# Designing an antibody against phage tail protein E

Target, phage tail protein E from Cloacibacillus (possibly a single domain): MNGEKIIKLAEPVTVGSKTVTELRIRPLKAKHLRGIKIGYDGIEMDALLDLASKITGELPTVIDELSPEDLKALGVAVSDFLPFGAIMGGKQPSAT

Starting antibody Fv, with heavy chain (HC) and light chain (LC) each numbered sequentially: VH: EVQLQQSGPELEKPGASVKISCMASGYEFLGTYINWVKQSNGKSLEWIGNIHLGDGRTRYNQKFKDKATLTVDKSSSTAYMQLKSLTSEDSAVYYCAREKLLFDILLGMDYWGQGTSVTVSS VL: DIVMTQSPATLSVTPGDRVSLSCRASQSIGIDYHWYQQKSHESPRLLIKYNLPTNIPSRFSGSGSGSDFTLSINSVEPEDVGVYYCQNDNKSSSTFGSGTKLEIK

Backbone model:
């Protein structure tokens, strides 16, 4: 719980013999943001999924099997950690 | 710190038009909308519509599509709402509120302006 | 259009009480909803988005999926007085509930 967010999955994911019933989202570090772009529509889905794998420690195969509702909850939880101001070294990002 | 500063109170006659401003500061344009919300009698909240600060795209509540026009001036980071053909039913407090977008998820109205009172009287 | 129905209209409580505010959507909306608090003479404040708290006191929590949603306050404090609104929010439209007034008796 120490700065973590926990998402209980509405639809648990089973990959192989492992069943995932919740995601633990730890506070972001700079290494997690390398290569992430934020544009006029926020971050893109591929970037969100990549980031989610990094900060939960779950394999991409687990993240890829999330239900739409659970993916939405994940995106909302991650959004609080996104450094919208940290990429504003210039006036605004490049065009999408 | 994100701030939304709205223009001051308006007193108008029936049939007139009014244009309310909402100047955004202390933030980035990334994935952001300005929503407009009407509050009647100090309680009832109605969503009027929104406008994207970056590209000016708009969405309207069908109830307000013939009443309100939303615009943005990117150079001053100011959103506007024009209300036309005013009646006493338009007397309310009008808020602008920022809402971030994450791919296709609207993240809630996290910063609100102070409100603009519009009074329509004969 | 989706109608968000809140109950009760007014909730009178004693500090320290555990309370629940109800919000019902006229059709299933999954978790596409938010909670706001509006104190007297203030603008609304976002409390809960998609059942997740924003940067708010831990005594507040949101729950529910589909059409029945609850805002819980596990120990009401005097500064919690105000009106609470639920909102269905998606790219097509946005609809607020009529509000629940929380007051101290």
């Amino acid at each position: 719980m120490n700065g973590e967010k926990i998402i209980k999955l509405a639809e648990p994911v089973t990959v192989g013999s492992k069943t995932v019933t919740e995601l633990r989202i730890r506070p972001l570090k700079a290494k997690h943001l390398r290569g992430i772009k934020i544009g006029y529509d926020g971050i893109e889905m591929d970037a969100l999924l990549d980031l989610a794998s990094k900060i939960t420690g779950e394999l991409p195969t687990v993240i890829d099997e999330l239900s739409p509702e659970d993916l939405k909850a994940l995106g909302v939880a991650v959004s609080d950690f996104l450094p919208f101001g940290a990429i504003m070294g210039g006036k605004q990002p490049s065009a999408t | 710190e994100v701030q939304l500063q709205q223009s001051g109170p308006e007193l108008e006659k029936p049939g007139a038009s009014v244009k309310i401003s909402c100047m955004a500061s202390g933030y980035e344009f990334l994935g952001t909308y300005i929503n407009w919300v009407k509050q009647s009698n100090g309680k009832s909240l109605e969503w009027i519509g929104n406008i994207h600060l970056g590209d000016g795209r708009t969405r309207y509540n069908q109830k307000f599509k013939d009443k309100a026009t939303l615009t943005v001036d990117k150079s001053s980071s100011t959103a506007y709402m024009q209300l036309k053909s005013l009646t006493s039913e338009d007397s309310a407090v009008y808020y602008c509120a920022r809402e971030k977008l994450l791919f296709d998820i609207l993240l809630g109205m996290d910063y609100w302006g102070q409100g603009t009172s519009v009074t329509v009287s004969s | 259009d989706i109608v968000m129905t809140q109950s009760p209209a007014t909730l009178s409580v004693t500090p320290g009480d555990r309370v629940s505010l109800s919000c019902r959507a006229s059709q299933s909306i999954g978790i596409d909803y938010h909670w706001y608090q509006q104190k007297s003479h203030e603008s609304p404040r976002l409390l809960i988005k998609y059942n997740l708290p924003t940067n708010i006191p831990s005594r507040f929590s949101g729950s529910g999926s589909g059409s029945d949603f609850t805002l819980s306050i596990n120990s009401v404090e005097p500064e919690d007085v105000g009106v609470y609104y639920c909102q269905n929010d998606n790219k097509s439209s946005s609809t607020f509930g009529s509000g629940t007034k929380l007051e101290i008796k």

All structures and binding outcomes here are predictions from modeled complexes, not measurements.

## Design 1: HC I105T

What happens when an isoleucine in CDR-H3 becomes a smaller, polar threonine?

Result: The mutation is predicted to weaken binding. HC I105 packs against K72 in a target helix, whereas the threonine design has no reliable pose. The hydrocarbon stem of that lysine may need a more hydrophobic partner. The starting design remains the baseline.

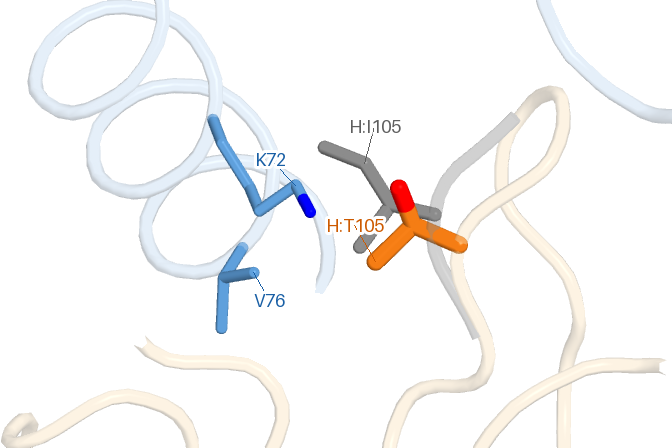
HC I105T near target K72 and V76, with the old side chain gray, the new one orange and target residues blue. Only one of the repeated predictions is pictured each time, with dashes for its possible hydrogen bonds; some don't hold up in repeat predictions, and the text doesn't count them.

## Design 2: HC L30P, HC K100I, LC L52W

How does the interface take mutations in CDR-H1, CDR-H3 and CDR-L2 at once?

Result: Computed binding goes up, and this becomes the baseline. HC L30 only grazes the target, but proline rests against target I38, G39, Y40 and Q92. HC I100 keeps the lysine's contact with target F84, without the charge. LC W52 retains target V76 and A77 and adds K5 and I7.

The pose also shifts, bringing HC F29 onto target I38, G42 and F84 while a few helix contacts lapse. Better nonpolar packing may explain the gain, but no single mutation can be credited.

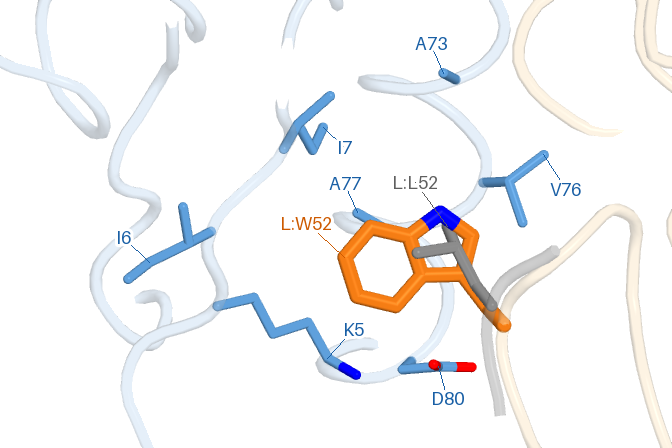
LC L52W with target K5, I7, V76 and A77.

## Design 3: HC D55V, HC L107N

Can CDR-H2 give up a charge while CDR-H3 gains a polar group?

Result: The pair is expected to reduce affinity sharply. In the baseline, HC D55 lies against target Y40 and HC L107 against target S79. The mutant cannot be placed with confidence, so the contacts do not reveal which change is responsible. Neither is kept.

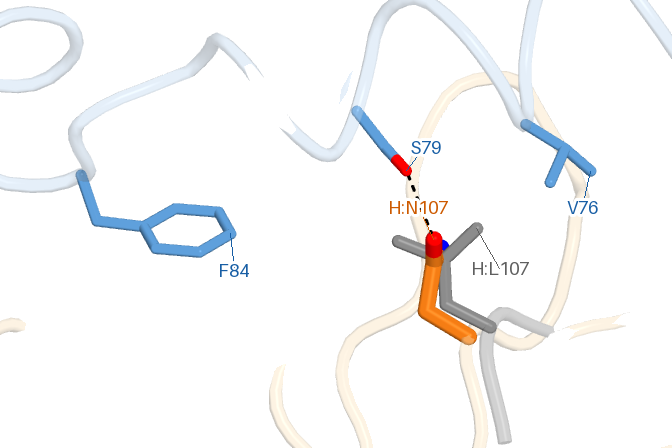
HC L107N with target V76, S79 and F84.

## Design 4: HC G54F, LC W52L

What if a CDR-H2 glycine gains a ring while LC 52 returns to leucine?

Result: This design is predicted to strengthen binding and takes over as the baseline. HC G54 offers target Y40 a backbone hydrogen bond; phenylalanine packs against that tyrosine instead. LC L52 loses target K5 but still reaches I7, V76 and A77, so the tryptophan appears dispensable. Contact between aromatic rings is a plausible source of the gain, though the two mutations are not tested separately.

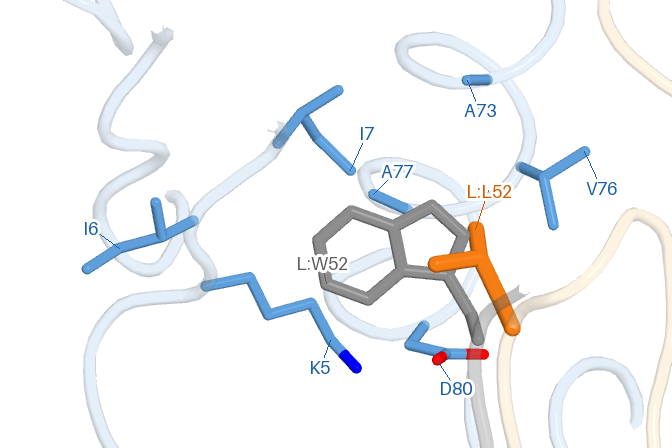
LC W52L with target K5, I7, V76 and A77.

## Design 5: HC F103W, LC I31E, LC K49I

What follows from enlarging a CDR-H3 ring, adding a charge to CDR-L1 and removing one from the LC framework?

Result: Computed binding falls steeply, and the baseline stands. HC F103 sits among target I43, L48, G75, V78 and L82, where tryptophan may be too bulky. LC I31 touches target E69, which could repel a glutamate. LC K49 forms a salt bridge with target D80 that isoleucine cannot make. With no dependable pose for the mutant, these remain possibilities.

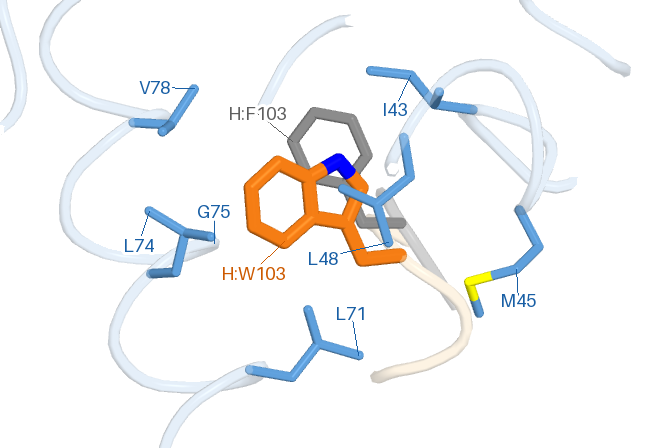
HC F103W with target I43, M45, L48, G75 and V78.

## Design 6: HC E28T

Does it matter if this CDR-H1 glutamate becomes threonine?

Result: Predicted binding is essentially unchanged. Neither residue holds a steady contact with the target, which probably explains the indifference, although HC I100 picks up a contact with target F84. Glutamate stays.

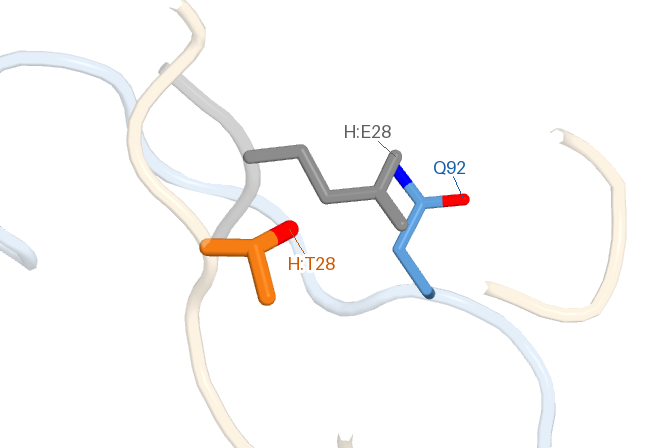
HC E28T near target Q92.

## Design 7: HC I105L

What does moving the branch point of this CDR-H3 side chain do?

Result: The mutation is expected to enhance affinity and joins the baseline. Isoleucine touches target K72, G75 and V76, while leucine touches only K72 and G75, so added contacts are not the explanation. Leucine may fit the helix surface with less strain. Together with the threonine result, this suggests that both hydrophobicity and shape matter here.

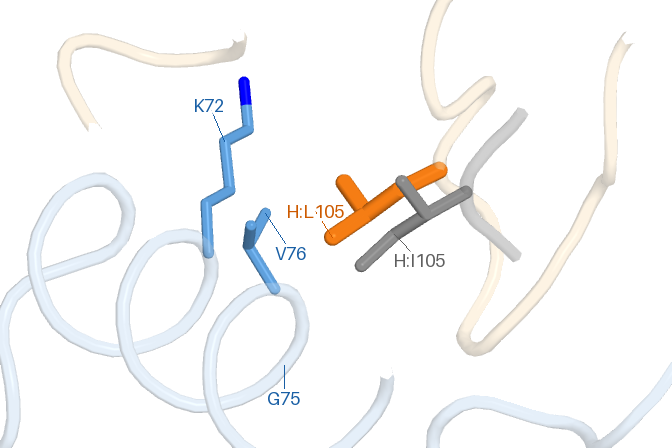
HC I105L with target K72, G75 and V76.

## Design 8: HC F103R

Can arginine stand in for the phenylalanine in CDR-H3?

Result: This mutation is predicted to diminish binding severely and is discarded. HC F103 nestles among target I43, M45, L48, G75 and V78 and makes a backbone-to-backbone hydrogen bond with I43. Arginine merely brushes target D41, I43 and M45, and HC H52 loses its hydrogen bond to target Y40. A largely nonpolar pocket probably cannot compensate for burying a charge.

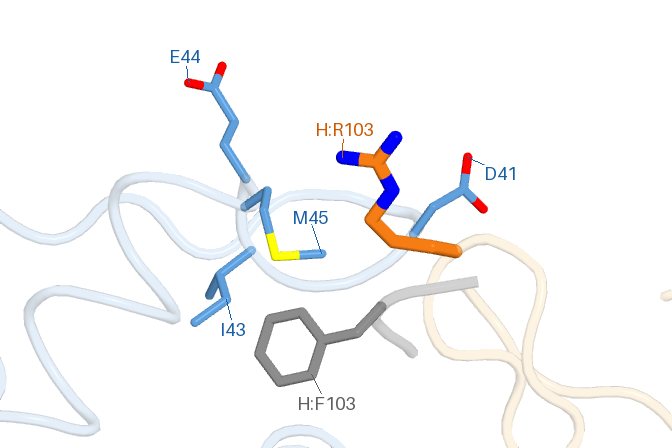
HC F103R with target D41, I43, E44 and M45, the old binder overlaid on the new pose.

## Design 9: HC E28I

How does a hydrophobic residue fare at HC 28?

Result: Computed binding holds level. Like glutamate and threonine, isoleucine finds no lasting partner on the target. Hydrophobicity seems to offer little without a surface to cover, and the baseline is retained.

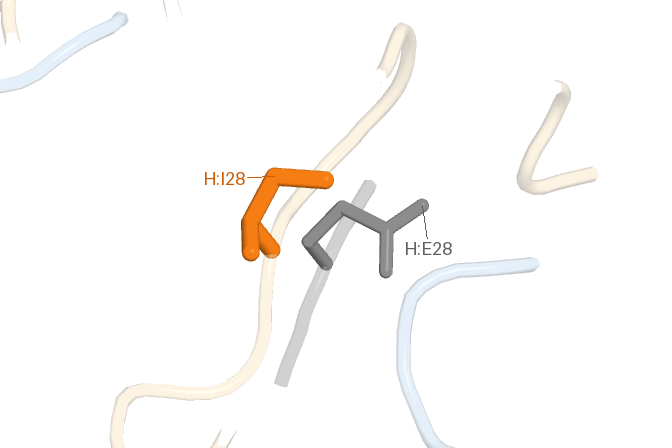
HC E28I, with no target residue close enough to draw.

## Design 10: HC R57N, LC Y50F

What if a CDR-H2 arginine becomes asparagine and a CDR-L2 tyrosine sheds its hydroxyl?

Result: The design is far inferior by the score, so both mutations are dropped. HC R57 forms a salt bridge with target D41 and a hydrogen bond to the backbone of Y40; the shorter, neutral asparagine keeps neither. LC 50 contacts target V76 with either ring. Losing the arginine is the likelier cause, although it is not tested alone.

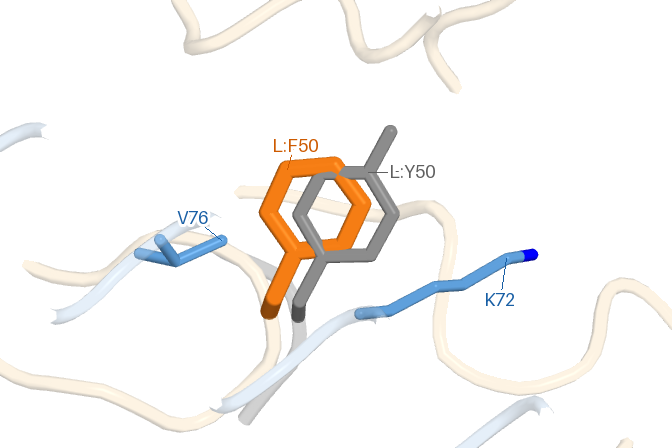
LC Y50F with target K72 and V76.

## Design 11: HC unchanged, LC I31V

Does trimming one carbon from this CDR-L1 residue register?

Result: No real change in affinity is expected. Isoleucine touches target E69 and K72, and valine keeps only E69, suggesting that the extra reach contributes little. Isoleucine remains.

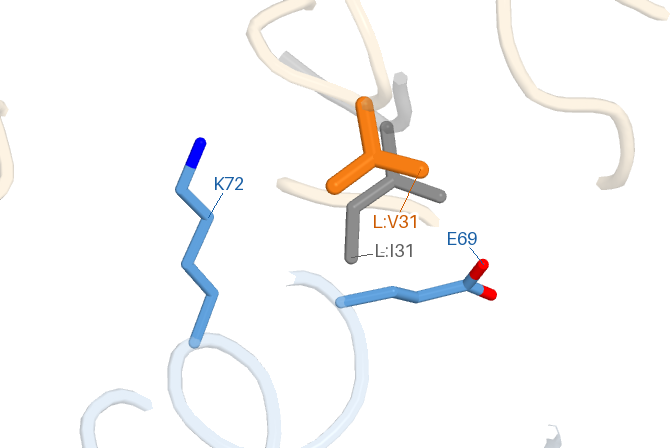
LC I31V with target E69 and K72.

## Design 12: HC Y27F

What is the hydroxyl of this CDR-H1 tyrosine worth?

Result: The design is about equal to the baseline by the score and is not adopted. HC Y27 lies along target G85, G89 and G90, whereas phenylalanine has no stable contact. This glycine-rich loop may be too flexible to reward packing.

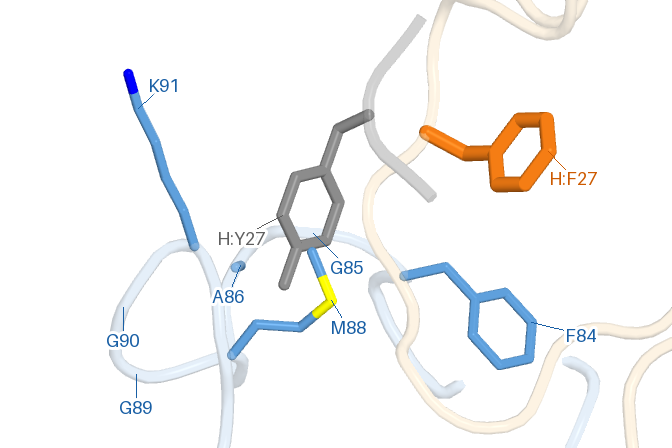
HC Y27F beside the target loop from F84 to K91.

## Design 13: HC Y27Q

And if glutamine replaces that ring altogether?

Result: Again, predicted binding barely moves. Glutamine also gives up the contacts with the three target glycines, supporting the inference that they add little. The baseline keeps its tyrosine.

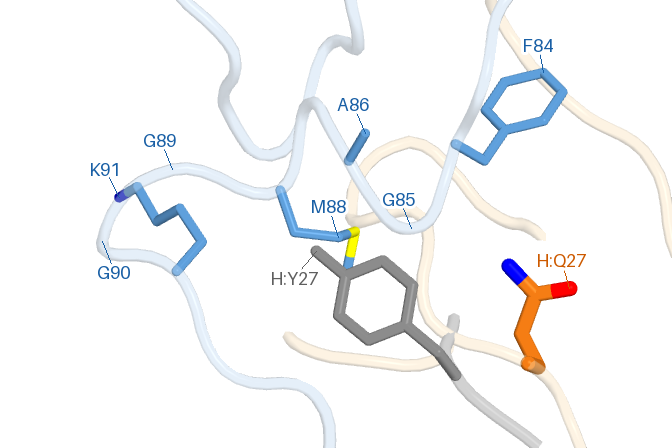
HC Y27Q near target G85, G89 and G90.

## Design 14: HC Y27I, HC P30D, HC L102F

How do two CDR-H1 mutations combine with a larger residue in CDR-H3?

Result: The combination is predicted to weaken binding greatly and is set aside. HC I27 makes no steady contact. HC P30 packs with target I38, G39 and P93, while aspartate instead meets K91 and hydrogen-bonds to the Q92 backbone. HC F102 keeps leucine's contacts with target I43, S79, L82 and F84 and adds L48.

The pose shifts, separating HC H52 from target Y40 and HC F29 from target I38. Since HC 27 tolerates other substitutions, suspicion falls on the other two positions.

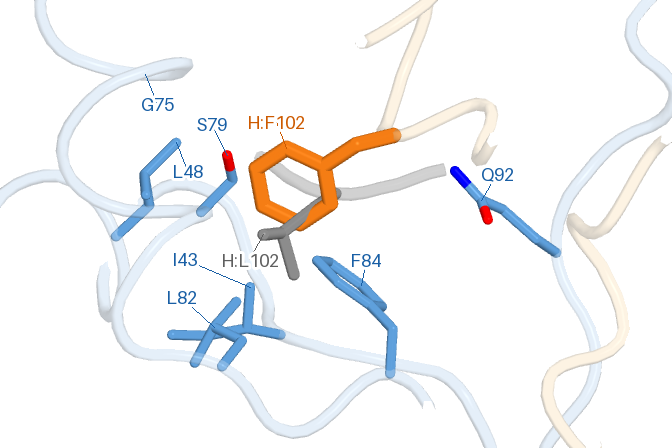
HC L102F with target I43, L48, S79, L82 and F84.

## Design 15: HC P30F, HC D55L, HC F103V

What happens with larger hydrophobic residues in CDR-H1 and CDR-H2 and a smaller one in CDR-H3?

Result: A large drop in affinity is expected, leaving the baseline in place. HC F30 trades target P93 for Y40, F84 and G85, and HC L55 touches target Y40 as aspartate does. HC V103 keeps target I43, M45 and L48 but loses G75, V78 and the backbone hydrogen bond to I43. In the shifted pose, HC F29 also leaves target I38 and G42. An underfilled pocket is plausible, but the three effects cannot be separated.

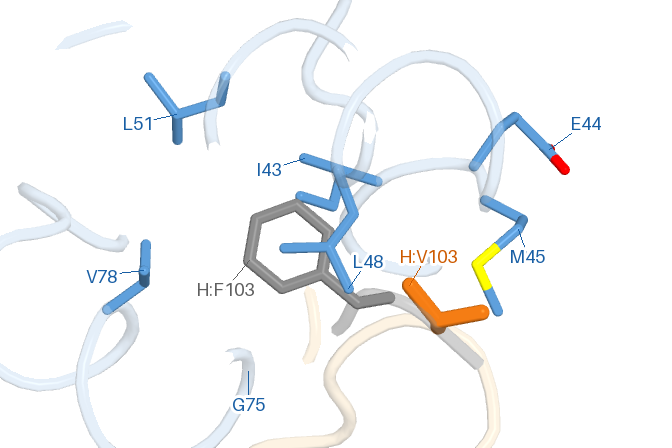
HC F103V with target I43, M45, L48, G75 and V78.

## Design 16: HC H52Y

Can tyrosine do the job of this CDR-H2 histidine?

Result: Computed binding goes down, so histidine stays. Both residues hydrogen-bond to the backbone of target Y40, but only histidine also packs against that residue. HC D104 gains a hydrogen bond to the target M45 backbone, while HC F29 loses target I38 and G42. The larger ring may nudge neighboring loops out of position.

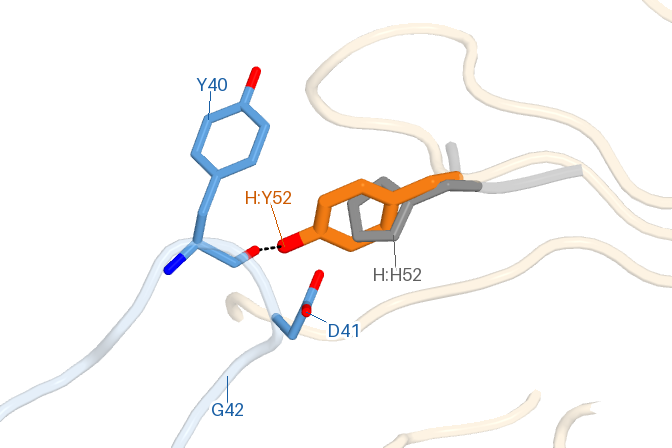
HC H52Y with target Y40, D41 and G42.

## Design 17: HC Y27S, HC F29L, HC H52W

What if two CDR-H1 rings are removed and the ring at HC 52 grows?

Result: These mutations are predicted to diminish binding and are not carried forward. None of the new residues contacts the target consistently. HC Y27's contacts with the target glycines disappear, along with HC F29's packing on target I38, G42, F84 and M88 and HC H52's hold on target Y40. As the pose shifts, HC F54 and D55 also leave Y40. The loss of grip on this loop probably matters most, though no one mutation can be blamed.

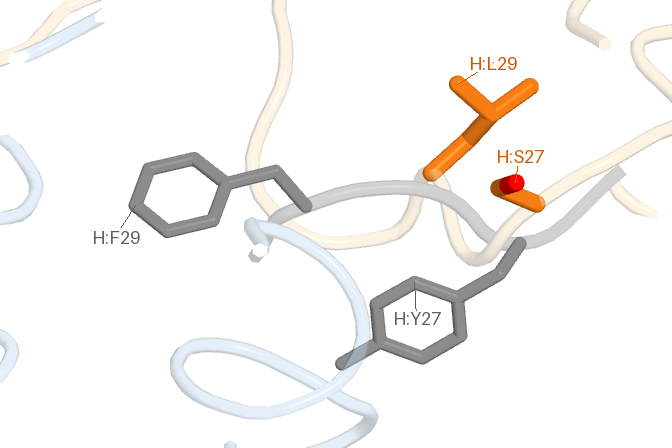
HC F29L and HC Y27S, with the old binder overlaid on the new pose and no target residue close enough to draw.

## Design 18: HC F29Y

What does adding a hydroxyl to this CDR-H1 ring do?

Result: The mutation is predicted to boost binding and enters the baseline. Tyrosine preserves the packing with target I38, G42 and F84, gives up M88, and adds a hydrogen bond to the I43 backbone. That bond plausibly accounts for the gain, which comes even though the salt bridge between LC K49 and target D80 is lost.

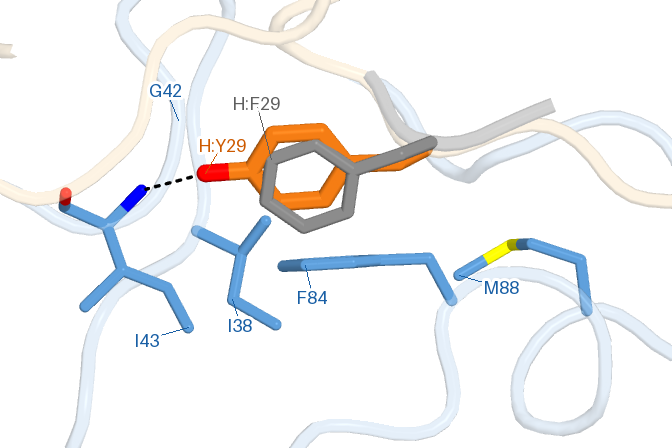
HC F29Y with target I38, G42, I43, F84 and M88.

## The final design

Design 18 is the best overall, with a confidently modeled interface and far stronger predicted binding than the start. It carries HC F29Y, L30P, G54F, K100I and I105L; the LC is back to its original sequence.

Final sequence: VH: EVQLQQSGPELEKPGASVKISCMASGYEYPGTYINWVKQSNGKSLEWIGNIHLFDGRTRYNQKFKDKATLTVDKSSSTAYMQLKSLTSEDSAVYYCAREILLFDLLLGMDYWGQGTSVTVSS VL: DIVMTQSPATLSVTPGDRVSLSCRASQSIGIDYHWYQQKSHESPRLLIKYNLPTNIPSRFSGSGSGSDFTLSINSVEPEDVGVYYCQNDNKSSSTFGSGTKLEIK

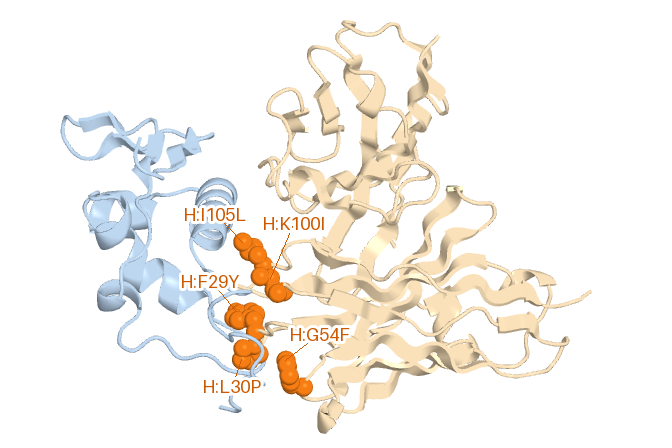
The final complex, with the target pale blue, the binder pale orange and side chains that differ from the start as orange spheres.

## What this target wants

The predictions favor a close hold on the target loop from I38 to I43. Tyrosine at HC 29 supplies both packing and a hydrogen bond, with proline beside it at HC 30. HC H52, F54 and D55 surround target Y40, and the long, positive HC R57 pairs with target D41. The support for P30, F54, D55 and R57 comes only from combined mutations.

They also favor well-fitted hydrophobic residues in CDR-H3: phenylalanine at HC 103 in the pocket lined by target I43, M45, L48 and V78, leucine at HC 105 against target K72, and HC I100 and L102 against target F84. On the helix, LC K49, Y50 and L52 cover target V76, while LC D32 forms a salt bridge with target K72.

The predictions argue against arginine at HC 103, threonine at HC 105 and larger rings at HC 52. Resizing HC 103 or removing HC R57 also looks risky. The single substitutions tried at HC 27, HC 28 and LC 31 make little computed difference, so the modeled gains lie mainly in fitting the target's loop and neighboring nonpolar surface.